# Editing an antibody against mouse Stard4

The target was mouse StAR-related lipid transfer protein 4 (Stard4), a sterol carrier. Its modelled binding site combined a lysine-rich strand, a helix and nearby loops.

Target sequence: ASISTKLQNTLIQYHSIKEDEWRVAKKVKDVTVWRKPSEEFNGYLYKAQGVMDDVVNNVIDHIRPGPWRLDWDRLMTSLDVLEHFEENCCVMRYTTAGQLLNIISPREFVDFSYTVGYEEGLLSCGVSVEWSETRPEFVRGYNHPCGWFCVPLKDSPSQSLLTGYIQTDLRGMIPQSAVDTAMASTLANFYSDLRKGLR

Starting antibody Fv: VH: QVQLQESGPGLVKPSQTLSLTCTVSGYSISSGYYWGWIRQHPGKGLEWIGSIYHSGSTYYNPSLKSLVTISADTSKNQFSLKLSSVTAADTAVYYCAREPDYYDSEGYMDVWGQGTTVTVSS VL: DIQMTQSPSSVSASVGDRVTITCKASQGINSYLAWYQQKPGKAPEPLIYAASYLQSGVPSRFSGSGSGTDFTLTISSLQPEDFATYYCQQSYSTPYTFGQGTKLEIK

The two are predicted to dock like this:
């Protein structure tokens, strides 16, 4: 309860950051990705935004922990719910594929996940938590407060606007230029893959 | 080993619709990647026309958006280009190409067809 | 649209020479820059993506560098098969745009 309220308030703070604090990182395929220095770690806070051709509930149901995430998200290779607290919050463990010709080896994350109402839409947010069990085939990464806002598009009720805030410490010994390149492109492709998952 | 091959008429009259097909072998176009069209004007260089994502979403160069349609026929493992209302300025070599859909290589073309010359004669 | 300007437009060189080709973007594109080689009558072939990563099968004499607006393709010791036209292409923003090309000719 306390972690979920703090997480929600942090994401609302990110959603209020003024436009002139952001720098565009990539703008392709009807998606814009911005970044600014993170206050949580030595890296970037990324913002992504694009229109989805579906209603808020279906978009967020495909993003939050659930049965459809592995069907469309080609970066994510496994997802396990480790603890279930309430209908809208859990601790999950997920893994990602290798990236950049395996310069970024497979990662695992253990995240608290929380989904809640936001204006006329939803916010699905998360943050990594401590989990003692490790597996040698994965590097344990860390997601600082992150999340997806999804609200109805005001001129088109069958569409929604999806805005994400991502700040991931991949850990390990990776050139920073490789991390920076991979993060913006991954966020852009997330939208293309999600569109496939929605239909 | 993935191969792409363009086909279509090499001569088109002004104001008609240019229609080209790219046949893909060695990979199913519905399984991944973006599939794109690029043209090369005589003496002017290369111009990206647009791409279709393996799920069907299309992305077009804004300069051509009202004139271009890219579509896919997954049963034939083909994707196609239609460019309406052509003029002499559309005379070019047309290439189909595969664009990786993974993060570090998005936006460049890693496999190209041989190209097909299209002349628009008045 | 982002304009990509290559220089020189042509270069004449001998086998064994070190050759440098530059590409300049009209605005910052981070490292989202690719290089292609095109021989007469053939399609372009990828050489380098993300400014500095060699495509599989590309000889190590090719290298790329740069970020932001200024990029360089270098061939450390020119071989007979390297005489071709070279293009840069940005993937920072759609529409993707290409440089005008640099023709590398045998001297």

All structures and binding effects here were predicted by computation, and none was measured. H: and L: mark heavy- and light-chain residues, target residues have no prefix, and numbering is sequential along each chain. Each trial edited the baseline, the best design up to that point.

## Trial 1

H:Pro100Val/H:Asp104Tyr changed two CDR-H3 residues: the proline had no steady target contact, and the aspartate lay against Leu100. The variant showed essentially unchanged predicted binding and was dropped. H:Tyr104 also lay against Leu100, suggesting that the ring found little extra to grip.

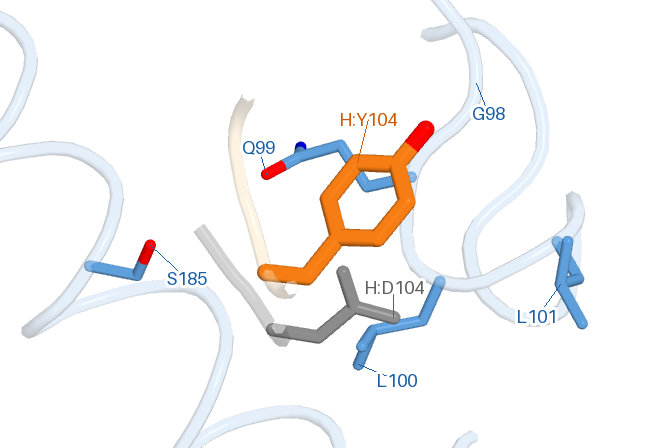
H:Asp104Tyr near Gln99 and Leu100, with the old side chain gray, the new one orange and target residues blue. Each close-up shows one of several predicted models, with close polar atoms joined by dashes; the discussion ignores those that don't recur across predictions.

## Trial 2

H:His54Asp/H:Pro100Val/L:Thr94Phe paired the same valine with two interface edits. The histidine had touched Lys196, while the threonine had touched Val28 and shared a backbone hydrogen bond with Lys27. On this prediction, the edits would make binding far weaker, and they were discarded. No reliable binding arrangement emerged, so contacts could not explain the loss. The valine's earlier tolerance cast suspicion on the other two edits.

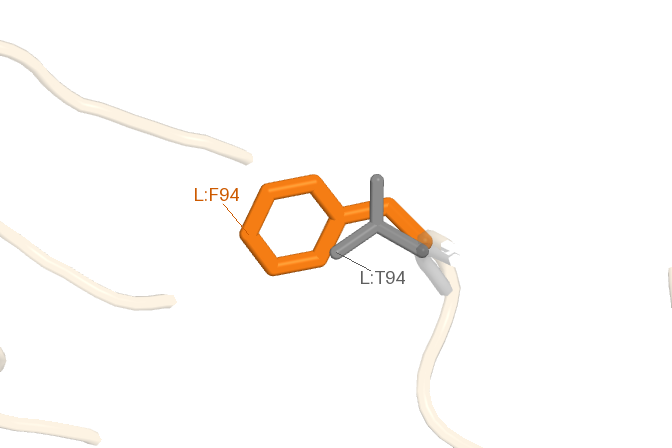
L:Thr94Phe, with the old binder overlaid on the new pose and no target residue close enough to draw.

## Trial 3

L:Asn30Tyr/L:Tyr92Trp/L:Ser93Tyr enlarged three residues facing the strand. The asparagine had hydrogen-bonded to Ala25's backbone, and the serine had grazed Lys27 and Val28. L:Tyr92 had touched Ala25 and Lys26 and bonded to the backbones of Val24 and Lys27.

These edits yielded a far tighter predicted binder, which became the baseline. The antibody shifted, with L:Tyr30 meeting Asp180 and L:Tyr93 lying along Lys26 and Lys27. L:Trp92 hydrogen-bonded to Ala25's backbone and contacted Lys26, Thr181, Ala184 and Ser185. Its broad indole plausibly helped by spanning strand and helix, although no edit was isolated.

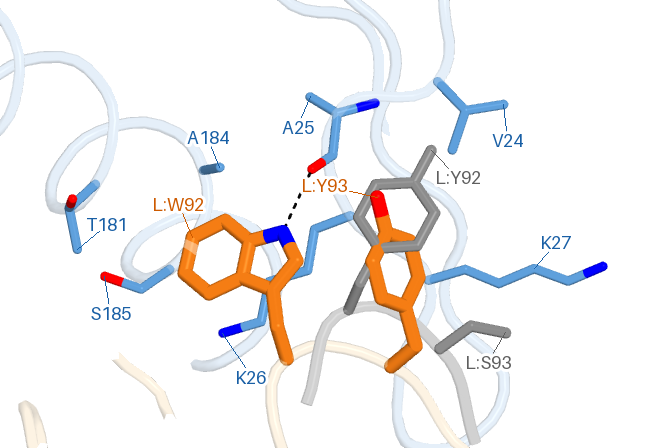
L:Tyr92Trp/L:Ser93Tyr among Ala25, Lys26, Lys27, Thr181 and Ser185.

## Trial 4

H:Ser57Asn/L:Tyr30Asn replaced a CDR-H2 serine grazing Arg195 and the CDR-L1 tyrosine against Asp180. The variant showed similar predicted binding and was set aside. H:Asn57 rested against Arg195, and L:Asn30 hydrogen-bonded to Thr181. The ring at L:30 therefore seemed dispensable.

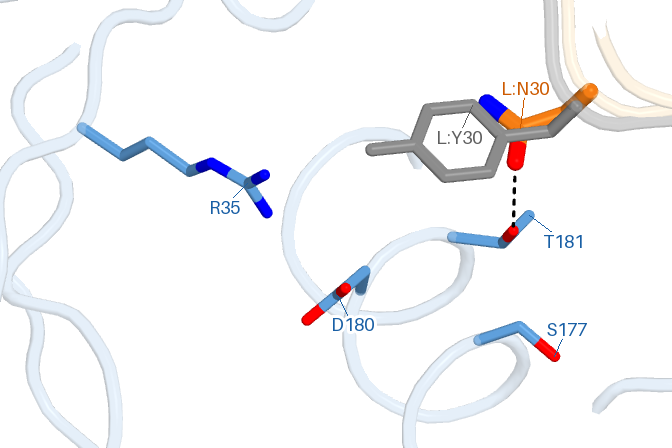
L:Tyr30Asn beside Asp180 and Thr181.

## Trial 5

In H:Ser57Asn/H:Tyr102Glu/H:Ser105Val, the first two residues had only brushed Arg195 and Arg74, respectively, and the third had no steady partner. On this prediction, the edits would leave binding about the same, so the baseline stood. H:Asn57 again met Arg195, but H:Glu102 formed no salt bridge with Arg74 despite their opposite charges.

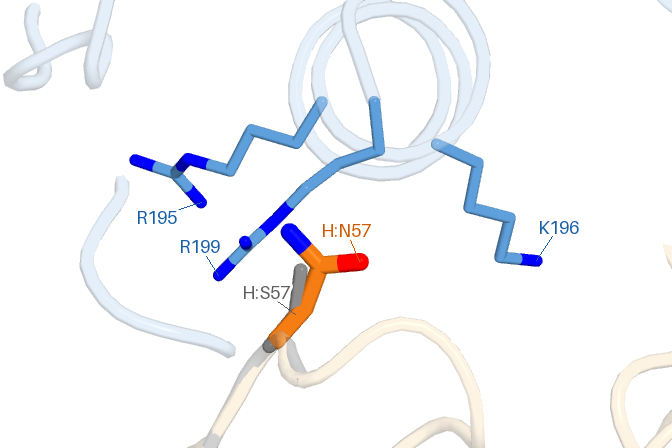
H:Ser57Asn near Arg195, Lys196 and Arg199.

## Trial 6

H:Tyr102Glu alone replaced the CDR-H3 tyrosine skimming Arg74. It yielded a predicted binder equivalent to the baseline and was not kept. The glutamate made no lasting contact, suggesting that this position was too peripheral for either ring or charge to matter.

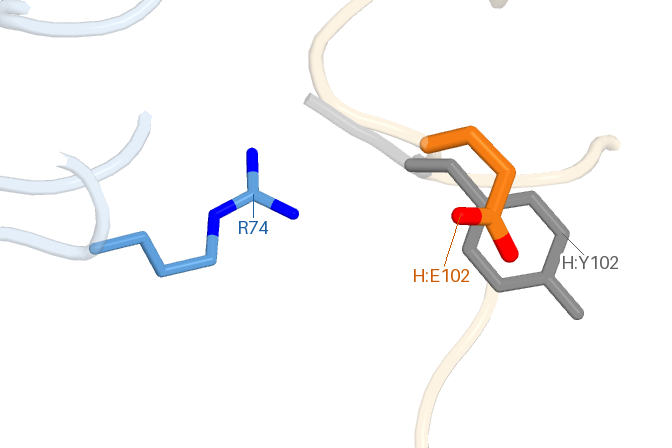
H:Tyr102Glu near Arg74.

## Trial 7

H:Ser57Asn/L:Lys24Arg/L:Tyr30Trp altered the serine near Arg195, a lysine with no steady contact and the tyrosine against Asp180. The variant showed little change in predicted binding and was dropped. H:Asn57 met Arg195, L:Arg24 stayed free, and L:Trp30 covered Ser177, Asp180 and Thr181. Covering more helix here apparently added little.

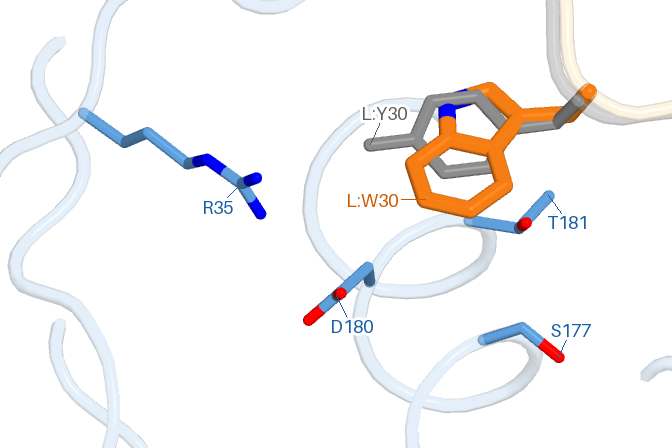
L:Tyr30Trp beside Ser177, Asp180 and Thr181.

## Trial 8

H:Ser57Asn/H:Pro100Val/H:Ser105Thr/L:Tyr93Ser changed the serine near Arg195, two CDR-H3 residues without steady contacts and the tyrosine along Lys26 and Lys27. On this prediction, the edits would make binding slightly stronger, and all were carried forward. H:Asn57 met Arg195, L:Ser93 hydrogen-bonded to Lys27's backbone, and the CDR-H3 pair remained unengaged. Elsewhere, H:Glu106 lost its salt bridge to Lys26. The source of the gain was unclear, but L:93 evidently did not require a ring.

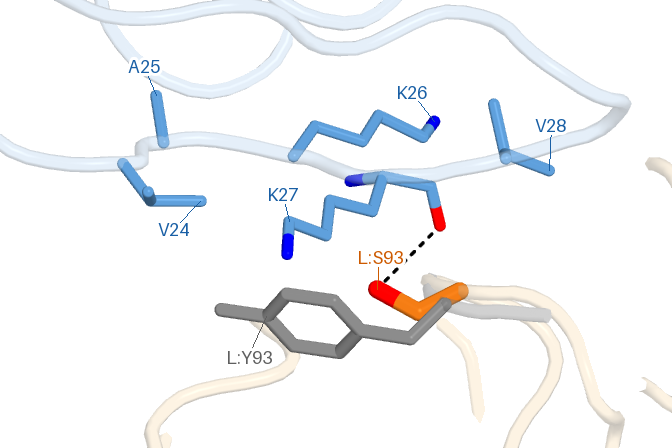
L:Tyr93Ser alongside Lys26, Lys27 and Val28.

## Trial 9

H:Tyr102Glu/L:Lys24Arg/L:Tyr30Asn replaced the tyrosine grazing Arg74, the free lysine and the tyrosine now touching Asp180 and Thr181. The edits yielded a predicted binder on a par with the baseline, which stayed. L:Asn30 again hydrogen-bonded to Thr181, perhaps compensating for the ring, while the other two gained no partners.

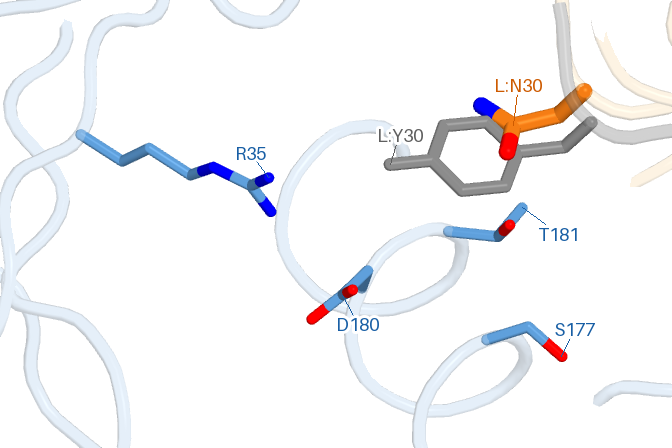
L:Tyr30Asn near Ser177, Asp180 and Thr181.

## Trial 10

H:Tyr59Glu replaced a CDR-H2 ring resting against Lys29 and Asp30. The variant showed greatly reduced predicted binding and was rejected. The glutamate still touched Lys29 and hydrogen-bonded to both residues' backbones, but placed its negative charge beside Asp30. Repulsion and the loss of aromatic packing probably outweighed the new bonds.

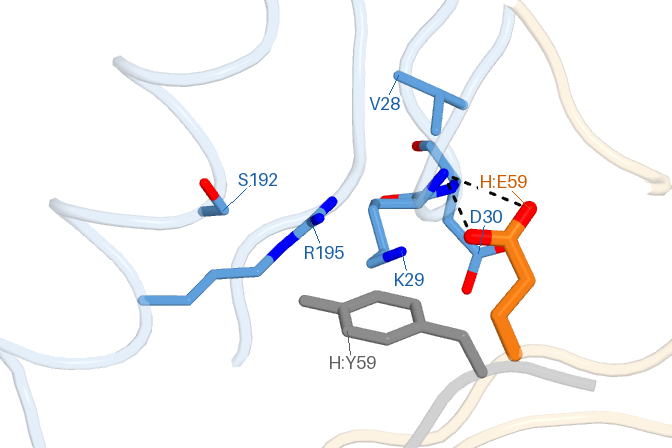
H:Tyr59Glu beside Lys29 and Asp30.

## Trial 11

H:Thr105Ile/L:Gly28Glu/L:Ser93Tyr changed two residues lacking steady contacts and the serine bonded to Lys27's backbone. On this prediction, the edits would make binding slightly stronger, and the variant became the baseline. L:Tyr93 again lay along Lys26 and Lys27, while the other two remained unengaged. The salt bridge from H:Glu106 to Lys26 returned, as did contact between L:Trp92 and Ser185. Those adjustments may have helped, but swapping L:93 in either direction had now accompanied a small gain, so the tyrosine could not be credited alone.

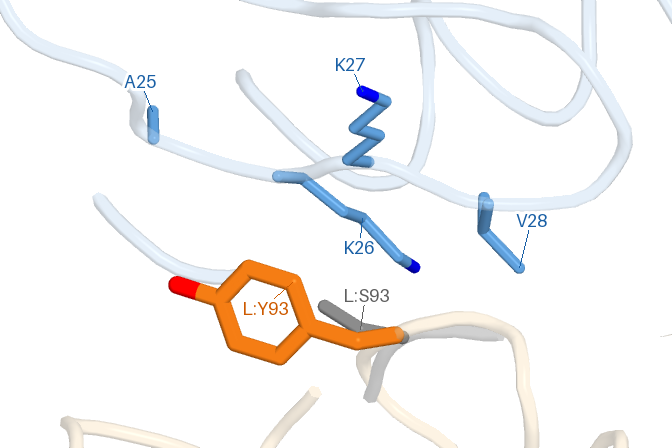
L:Ser93Tyr alongside Lys26 and Lys27.

## Trial 12

In H:Asp104Asn/L:Tyr32Thr, the aspartate had touched Gln99 and Leu100, bonding to the latter's backbone, and the tyrosine had brushed Lys26, Thr181 and Ser185. The pair yielded an equivalent predicted binder and was not adopted. H:Asn104 hydrogen-bonded to Gln99 and Asn189 and touched Leu100 and Ser185, while L:Thr32 had no steady partner. As in trial 1, the charge at H:104 appeared unnecessary.

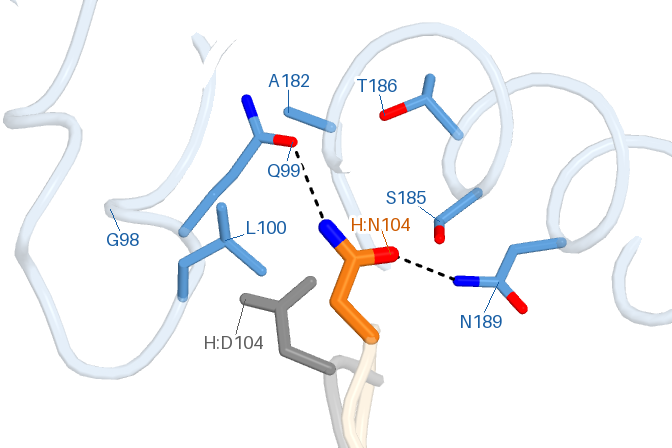
H:Asp104Asn among Gln99, Leu100, Ser185 and Asn189.

## Trial 13

H:Glu106Gln/L:Trp92His replaced the glutamate paired with Lys26 and the tryptophan spanning strand and helix. The variant showed reduced predicted binding and was discarded. H:Gln106 traded the salt bridge for a hydrogen bond to Asn189. L:His92 kept the Ala25 and Lys26 contacts but lost Thr181, Ala184 and Ser185. Because the salt bridge had vanished without a net penalty in trials 8 and 12, the smaller ring was the likelier cause.

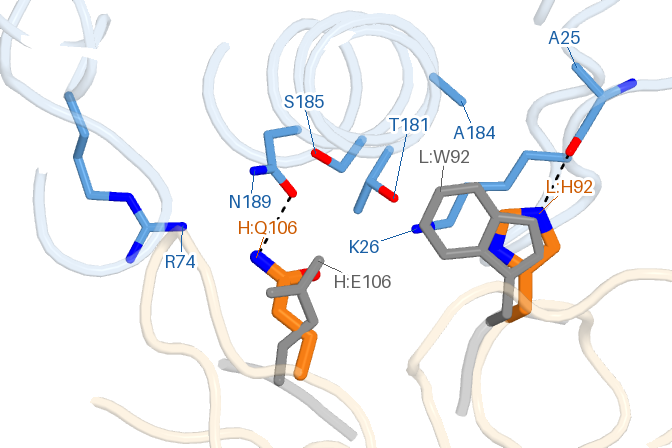
H:Glu106Gln/L:Trp92His among Lys26, Thr181, Ala184, Ser185 and Asn189.

## Trial 14

H:Tyr102Glu/L:Lys24Arg/L:Tyr53Thr changed the tyrosine near Arg74, the free lysine and a CDR-L2 tyrosine against Leu101. On this prediction, binding would be about the same, so the baseline remained. H:Glu102 only grazed Arg74, and neither light-chain replacement held a contact, suggesting that the packing against Leu101 had contributed little.

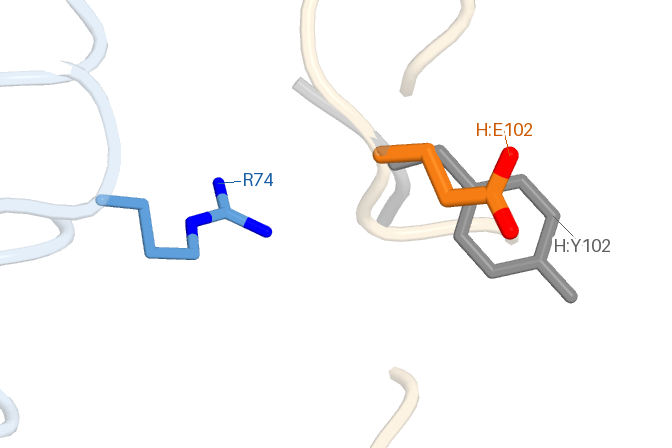
H:Tyr102Glu shown with Arg74.

## The final design

The best design came from trial 11 and was predicted to bind far better than the start. It carried H:Ser57Asn/H:Pro100Val/H:Ser105Ile and L:Gly28Glu/L:Asn30Tyr/L:Tyr92Trp/L:Ser93Tyr.

Final sequence: VH: QVQLQESGPGLVKPSQTLSLTCTVSGYSISSGYYWGWIRQHPGKGLEWIGSIYHSGNTYYNPSLKSLVTISADTSKNQFSLKLSSVTAADTAVYYCAREVDYYDIEGYMDVWGQGTTVTVSS VL: DIQMTQSPSSVSASVGDRVTITCKASQEIYSYLAWYQQKPGKAPEPLIYAASYLQSGVPSRFSGSGSGTDFTLTISSLQPEDFATYYCQQSWYTPYTFGQGTKLEIK

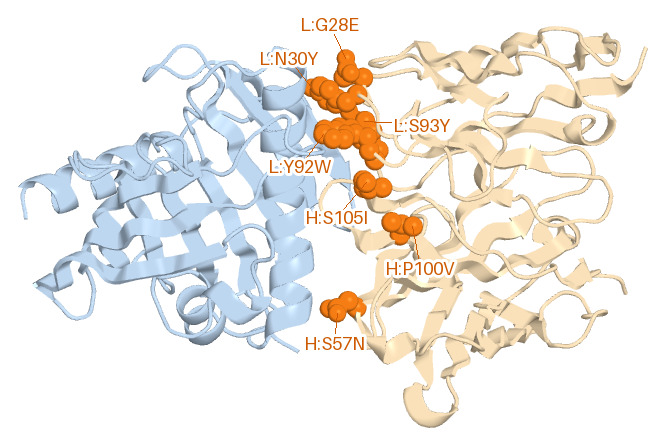
The final complex, with the target pale blue, the binder pale orange and side chains that differ from the start as orange spheres.

## What Stard4 wanted from a binder

The predictions favored two aromatic anchors: tyrosine at H:59 against Lys29 and Asp30, and tryptophan at L:92 between strand and helix. Only the first was tested alone. Around them, L:Thr94 held the strand's backbone, while H:Glu99, H:Asp101 and H:Glu106 paired with basic target residues, although their individual contributions remained uncertain.

Positions L:30, L:93, H:102 and H:104 accepted both aromatic and smaller polar side chains. The predictions disfavored an acid at H:59 beside Asp30, shrinking L:92 while neutralizing H:106, and combining aspartate at H:54 with a bulky ring at L:94.